# Mutating a nanobody against a C-type lysozyme inhibitor domain

The target is a C-type lysozyme inhibitor domain-containing protein from Rhodobacterales.

Target sequence: MRALAATVAFAALAACGDRSSVATYTCPRGPDLTVEYSDAGATLYFPDGRSELLPRPDPERPNLYAKPGYRWSTGGRDGRLDQGSASYICDQMRG

Starting nanobody, numbered sequentially along the chain: EVQVVESGGGLVQPGGSLRLSCAASGFTFSFTSYDMGWYRQAPGNQHERVAIIFDNGNANYPDSVKGRFTISRDNAKNTGYLQMNSLKSEDTAVYYCATYVLYSDGRFEKYWGQGTQVTVSS

Co-folded model of the target and the binder:
Amino acid sequence: MRALAATVAFAALAACGDRSSVATYTCPRGPDLTVEYSDAGATLYFPDGRSELLPRPDPERPNLYAKPGYRWSTGGRDGRLDQGSASYICDQMRG
Amino acid sequence: EVQVVESGGGLVQPGGSLRLSCAASGFTFSFTSYDMGWYRQAPGNQHERVAIIFDNGNANYPDSVKGRFTISRDNAKNTGYLQMNSLKSEDTAVYYCATYVLYSDGRFEKYWGQGTQVTVSS
Repeated sequence: MRALAATVAFAALAACGDRSSVATYTCPRGPDLTVEYSDAGATLYFPDGRSELLPRPDPERPNLYAKPGYRWSTGGRDGRLDQGSASYICDQMRG
Repeated sequence: EVQVVESGGGLVQPGGSLRLSCAASGFTFSFTSYDMGWYRQAPGNQHERVAIIFDNGNANYPDSVKGRFTISRDNAKNTGYLQMNSLKSEDTAVYYCATYVLYSDGRFEKYWGQGTQVTVSS
């Protein structure tokens, strides 16, 4: 019975096993984004169905996610997307 | 602490022009760059961004003001400007400047001014 309670706790841990969080952003004059934050970084989901995983290149800068061609900088409910030479200021939607 | 102060609002007739200023000050030694944006709010409406200018000088606008409004910046004065031409009654609003500061430690922070009233009326 205690092993079944631990199994139920494992099922609850499986339900809580997702370490990621998701936020949606409007980016005026740019792509609206869904961003999944995880231990691997920020995965940017674009309206055309493309996705890009941006790691954290510097652990001393935890709000910065980047790889060649992409930068995502966050603070509060705001984000800045740099994509090539284009830049966008984005606002998090209320879920 | 960063402070943002707008000026230049007032009463103008339709078709007229105004130039708003956004002076930013109080930057710490640890900032990397900043961007500036202008927002407006008319009674009963949500805030609308009407212009943004980035640290590299690139700017963009929504269709409602494109071709009539021009944002610019003078980095020596830490001041941004919104030139508003061909003003219409629907441009009547409180205009707010927002300054987005990127700090060297990676924080991206937004600072608002207190607003300046623009009224377009005959």

Every structure and every effect on binding described here is predicted by computation, not measured.

## Gly106→Tyr and Phe108→Trp

Together, Gly106→Tyr and Phe108→Trp in the binder's CDR3 loop are predicted to be deleterious. In the starting design, Phe108 lies against the target's Thr74, Asp78, Gly79, Arg80 and Ile89, while Gly106 only grazes target Asn63 and Thr74. The mutant cannot be placed reliably on the target, perhaps because of the added bulk. The starting design remains the running best.

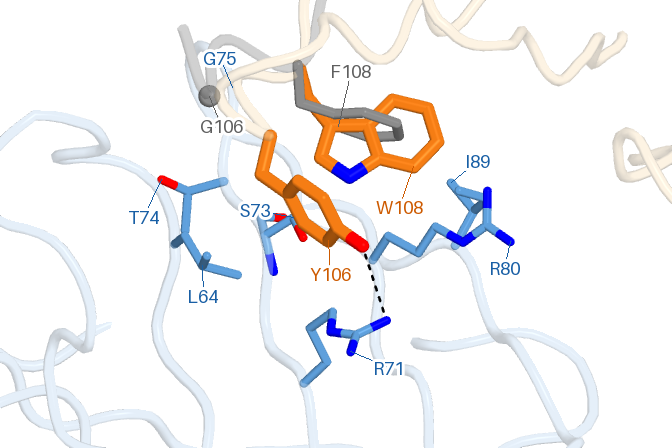
Gly106→Tyr and Phe108→Trp near target Thr74, Arg80 and Ile89, with old side chains in gray, new ones in orange and target residues in blue. Dashes in these pictures mark polar contacts in a single prediction; the text goes by what most predictions agree on, which may be fewer bonds.

## Asn60→Asp and Tyr100→Asn

Pairing Asn60→Asp in CDR2 with Tyr100→Asn in CDR3 is computed to be unfavorable. Asn60 rests against target Arg29, and Tyr100 against target Ile89. An aspartate might attract the arginine, but a small polar asparagine is a poor substitute for a ring beside isoleucine. No dependable complex emerges to show which mutation matters.

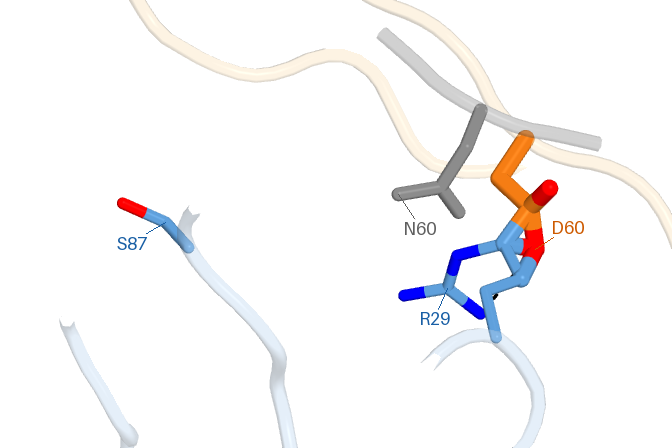
Asn60→Asp beside target Arg29 and Ser87.

## Phe54→Gln and Asp55→Tyr

The CDR2 mutations Phe54→Gln and Asp55→Tyr are predicted to be deleterious. Phe54 covers Ser87, Tyr88 and Ile89 on a target strand, and Asp55 forms a salt bridge with target Arg80. The mutant's binding position is uncertain, plausibly because it gives up both a nonpolar surface at 54 and a complementary charge at 55.

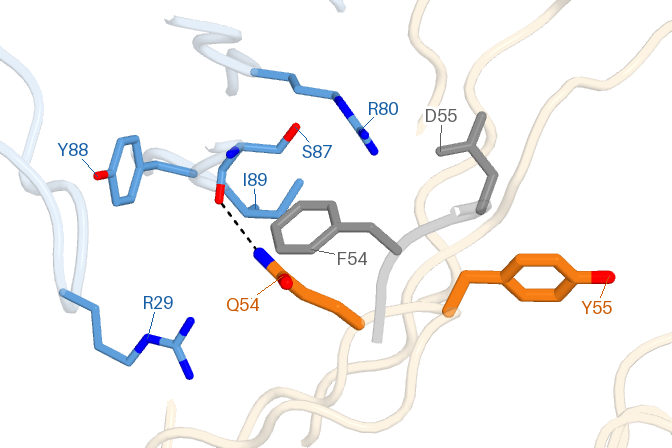
Phe54→Gln and Asp55→Tyr with target Arg80, Ser87, Tyr88 and Ile89.

## Tyr100→Leu and Phe108→Leu

A mutant carrying Tyr100→Leu and Phe108→Leu is computed to be unfavorable. Both original rings touch target Ile89, and Phe108 also reaches Thr74 and the stretch from Asp78 to Arg80. Leucine is hydrophobic but lacks a ring's reach and flat face. The mutant finds no convincing fit, which suggests that hydrophobicity alone is insufficient in at least one of these positions.

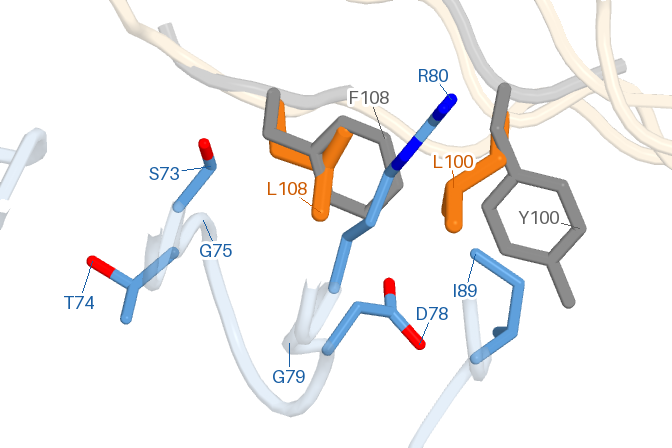
Tyr100→Leu and Phe108→Leu among target Thr74, Asp78, Arg80 and Ile89.

## Asp35→Val and Phe108→His

Combining Asp35→Val in CDR1 with Phe108→His is predicted to be deleterious. Asp35 makes a salt bridge with target Arg80 and touches target Ile89. Valine cannot keep that charge pair, and histidine brings a more polar ring to the closely packed position 108. Either could explain why the mutant has no well-defined place on the target.

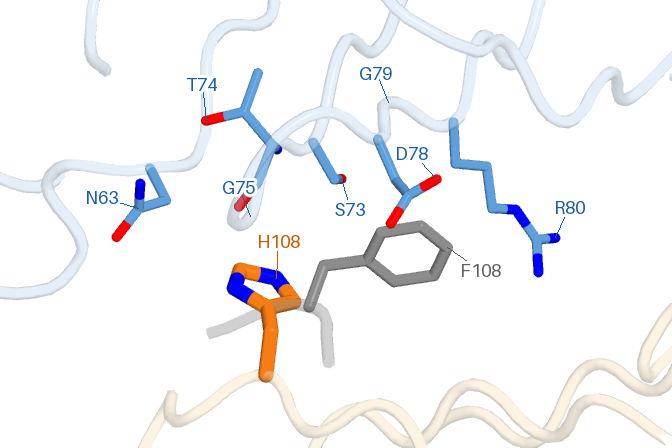
Phe108→His, overlaid on the earlier design's pose, near target Thr74, Asp78 and Arg80.

## Gly106→Asn

On its own, Gly106→Asn is computed to be unfavorable. Gly106 only brushes target Asn63 and Thr74, yet replacing it leaves the complex uncertain, so lost contacts hardly explain the result. Glycine may allow a backbone turn or a close approach that a side chain hinders.

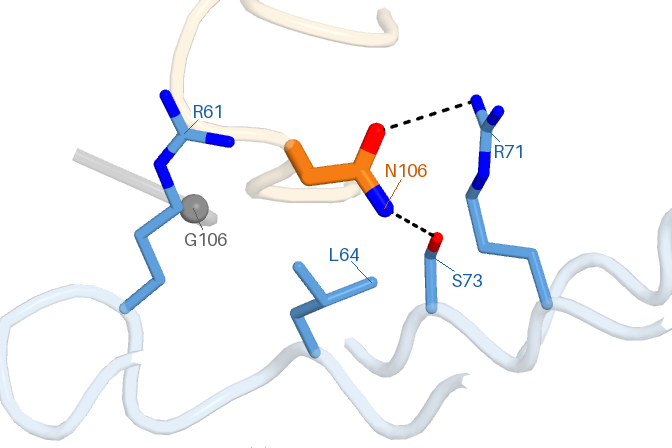
Gly106→Asn near target Arg61, Leu64, Arg71 and Ser73.

## Tyr100→Asn and Ser104→Glu

With Tyr100→Asn and Ser104→Glu in CDR3, the effect is predicted to be deleterious. Ser104 sits at the edge of contact with target Arg61, where a glutamate could in principle pair, but no reliable structure supports this. Both mutants containing Asn100 fare poorly, hinting that the ring against target Ile89 matters, although neither isolates that mutation.

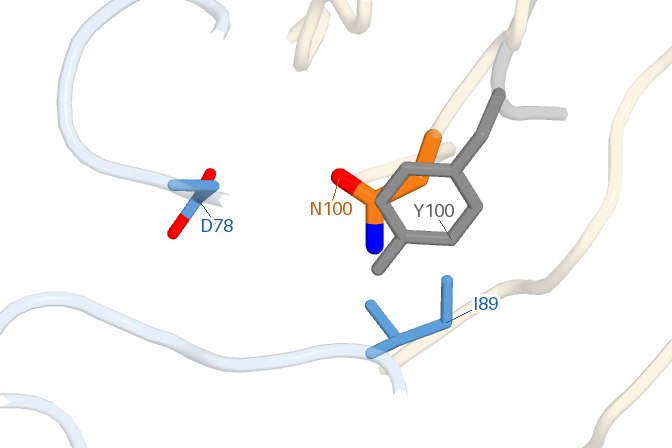
Tyr100→Asn beside target Asp78 and Ile89.

## Gly106→Glu and Arg107→Thr

The neighboring mutations Gly106→Glu and Arg107→Thr are computed to be unfavorable. Both original residues lightly touch target Asn63, and the mutant cannot be positioned with confidence. Every mutant replacing Gly106 has fallen behind, consistent with a need for glycine, though here the loop's shift toward negative charge could also contribute.

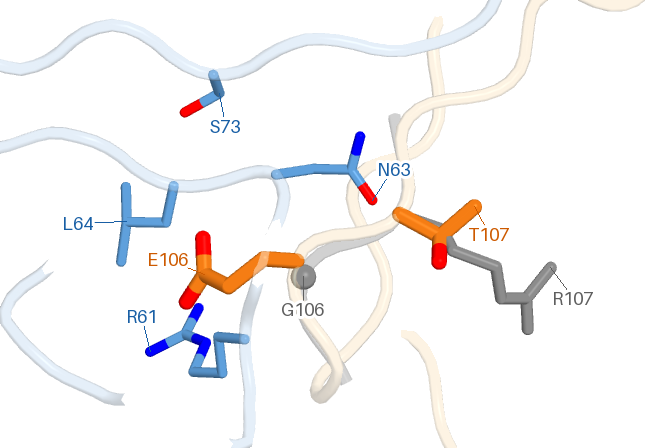
Gly106→Glu and Arg107→Thr, overlaid on the earlier design's pose, near target Arg61, Asn63 and Leu64.

## Tyr100→Phe and Phe108→Leu

Together, Tyr100→Phe and Phe108→Leu are predicted to be beneficial, and this mutant becomes the running best. Phe100 keeps the contact with target Ile89 and adds one with Asp78. Leu108 no longer reaches Ile89, but still lies against target Thr74, Asp78, Gly79 and Arg80, and its backbone now hydrogen bonds to that of Thr74. Binder Asp35 loses its contact with Ile89.

The earlier double-leucine mutant differs from this one only at position 100, so phenylalanine is preferred to leucine there. The smaller side chain at 108 may let the backbones approach, but its effect cannot be separated from removing the hydroxyl at 100.

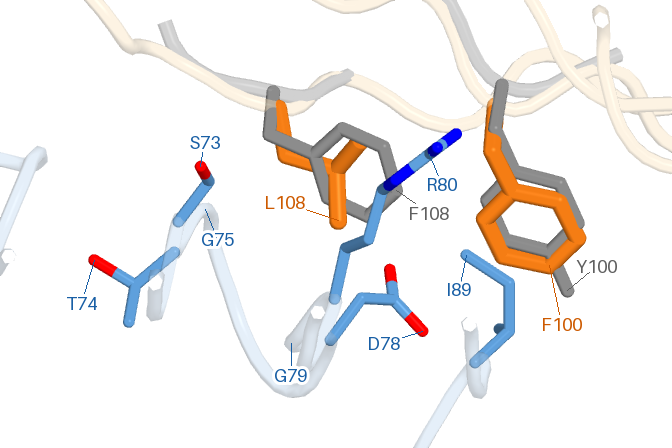
Tyr100→Phe and Phe108→Leu among target Thr74, Asp78, Arg80 and Ile89.

## Phe54→Thr

Made on the new running best, Phe54→Thr is predicted to be strongly deleterious. Threonine is probably too short and polar to cover the target strand from Ser87 to Ile89 as the ring does, and no trustworthy complex remains. This single mutation points to Phe54 as an anchor of the interface.

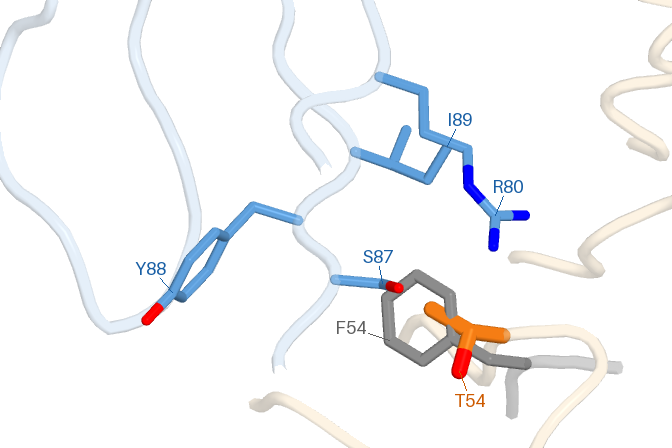
Phe54→Thr facing target Ser87, Tyr88 and Ile89.

## Leu102→Phe

In CDR3, Leu102→Phe is computed to be unfavorable. Leu102 only skims target Arg71 and Ser73, whereas phenylalanine settles against Ser73 and Arg80. Meanwhile, binder Leu108 loses its own contact with Arg80. The larger ring appears to compete with a neighbor, so gaining contacts at one position need not improve the whole interface.

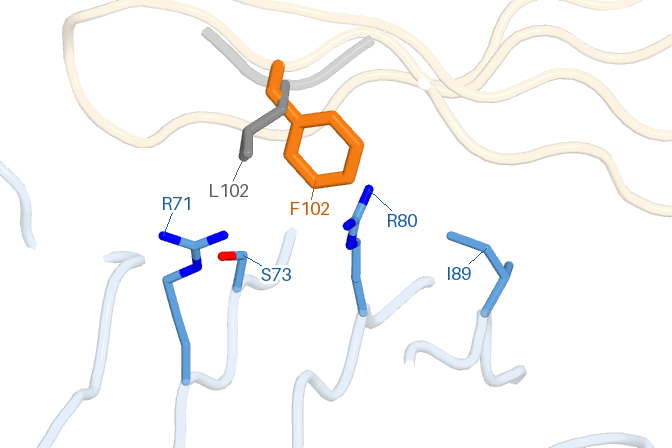
Leu102→Phe near target Arg71, Ser73 and Arg80.

## Lys110→Asn

The CDR3 mutation Lys110→Asn is computed to be highly unfavorable. Lys110 lies along target Asp78 and forms a salt bridge with it. Asparagine is shorter and uncharged, and the mutant has no clear binding position, suggesting that this site needs reach, positive charge or both.

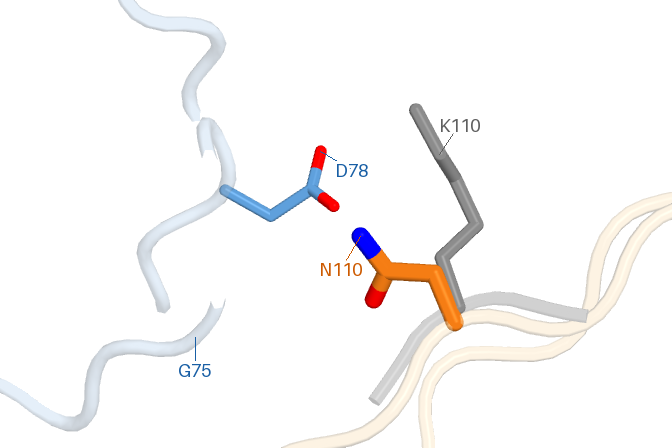
Lys110→Asn, overlaid on the earlier design's pose, near target Gly75 and Asp78.

## Asn56→Arg and Leu108→Phe

Introducing Asn56→Arg in CDR2 with the reversion Leu108→Phe is predicted to be strongly deleterious. Asn56 has only marginal contact with target Ser85, while Leu108 supplies packing and the backbone hydrogen bond to target Thr74. The mutant cannot be placed reliably. The ring may disturb that arrangement, but the starting design accommodates Phe108, so the bulky, charged Arg56 could equally be responsible.

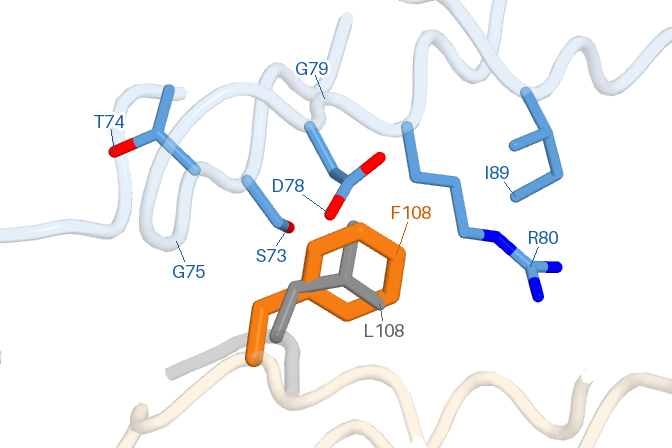
Leu108→Phe among target Thr74, Asp78, Gly79 and Arg80.

## Lys110→Arg

Lys110→Arg is computed to be favorable and is carried into the running best. Arginine keeps both the packing and the salt bridge with target Asp78, so the contacts alone do not explain the gain. Its flat guanidinium group may meet the carboxylate with better geometry. Taken with the asparagine mutant, this supports a long, positive side chain here.

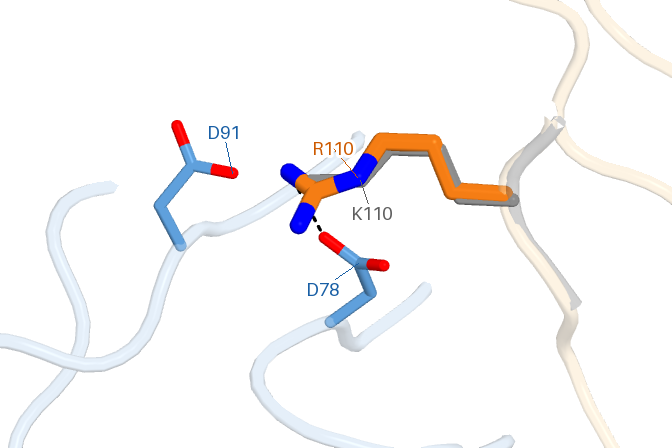
Lys110→Arg with target Asp78 and Asp91.

## Asp55→Glu

The mutation Asp55→Glu is predicted to be deleterious. Asp55 forms a salt bridge with target Arg80, whereas glutamate makes no persistent contact with the target. The charge is unchanged, so the extra methylene probably puts the carboxylate out of position.

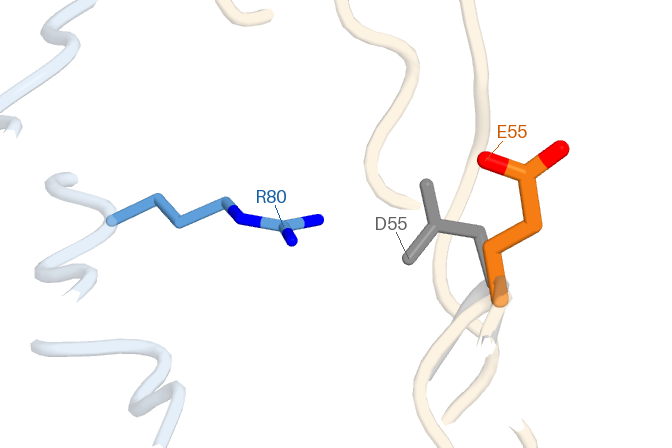
Asp55→Glu beside target Arg80.

## Asp35→Leu and Ser104→Gly

As a pair, Asp35→Leu and Ser104→Gly are computed to be highly unfavorable. In the running best, Asp35 pairs with target Arg80, and the backbone of Ser104 hydrogen bonds to target Arg61. Leucine removes the charge, glycine may loosen the loop, and no dependable complex results. Both hydrophobic replacements of Asp35 occur in poorer mutants, though each comes with a second mutation.

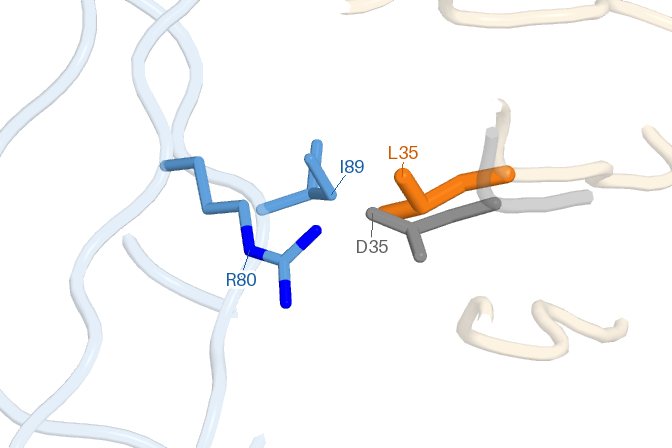
Asp35→Leu near target Arg80 and Ile89.

## Ile52→Leu

In CDR2, Ile52→Leu is predicted to be deleterious. Either side chain touches target Ile89, but with leucine, salt bridges disappear between binder Asp55 and target Arg80 and between binder Asp63 and target Arg29. Moving the side chain's branch point may shift how the binder sits, with effects beyond the mutated residue.

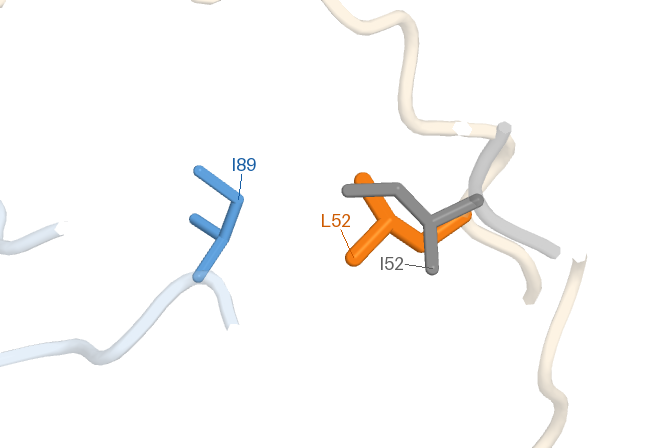
Ile52→Leu beside target Ile89.

## Asn60→Gln and Asp105→Ser

Combining Asn60→Gln in CDR2 with Asp105→Ser in CDR3 is predicted to be beneficial, and both join the running best. Gln60 stays against target Arg29 and gains a hydrogen bond to the backbone of target Ser87, plausibly through its longer reach. Asp105 only grazes target Arg61, and Ser105 remains peripheral, brushing Arg61 and Leu64. The new hydrogen bond is a reasonable explanation, but neither mutation is tested alone.

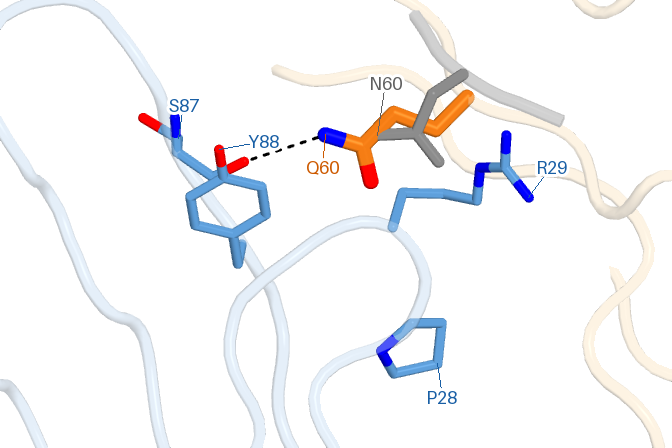
Asn60→Gln among target Pro28, Arg29, Ser87 and Tyr88.

## The overall best design

The best design carries Asn60→Gln, Tyr100→Phe, Asp105→Ser, Phe108→Leu and Lys110→Arg. Together these are predicted to be strongly beneficial relative to the start, and the interface is modelled with confidence.

Final sequence: EVQVVESGGGLVQPGGSLRLSCAASGFTFSFTSYDMGWYRQAPGNQHERVAIIFDNGNAQYPDSVKGRFTISRDNAKNTGYLQMNSLKSEDTAVYYCATFVLYSSGRLERYWGQGTQVTVSS

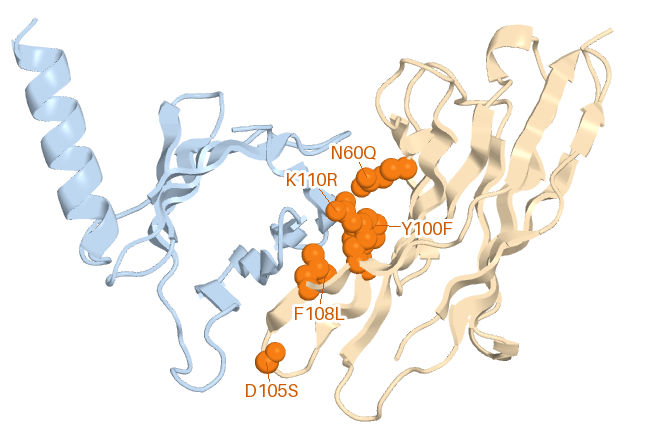
The whole final complex, with the target in pale blue, the binder in pale orange and side chains that differ from the start as orange spheres.

## What this target wants from a binder

The predictions favor well-fitted nonpolar side chains over the target's strands. Binder Ile52, Phe54 and Phe100 surround target Ile89, with isoleucine preferred to leucine at 52 and aromatic rings favored at 54 and 100. Alongside Phe100, leucine suits position 108, where the backbone pairs with target Thr74.

Around this core, they favor complementary charges: arginine at 110 for target Asp78, with Asp35 retained for target Arg80 and framework Asp63 for target Arg29. Aspartate is preferred to glutamate at 55, although its salt bridge is not among the final design's contacts. Binder Gln60 and framework Arg49 supply hydrogen bonds to the target backbone at Ser87 and Ile89, respectively.

The predictions weigh most clearly against small polar residues at binder positions 54 and 110. They also discourage replacing Gly106, enlarging Leu102 to a ring and, less certainly, making position 35 hydrophobic.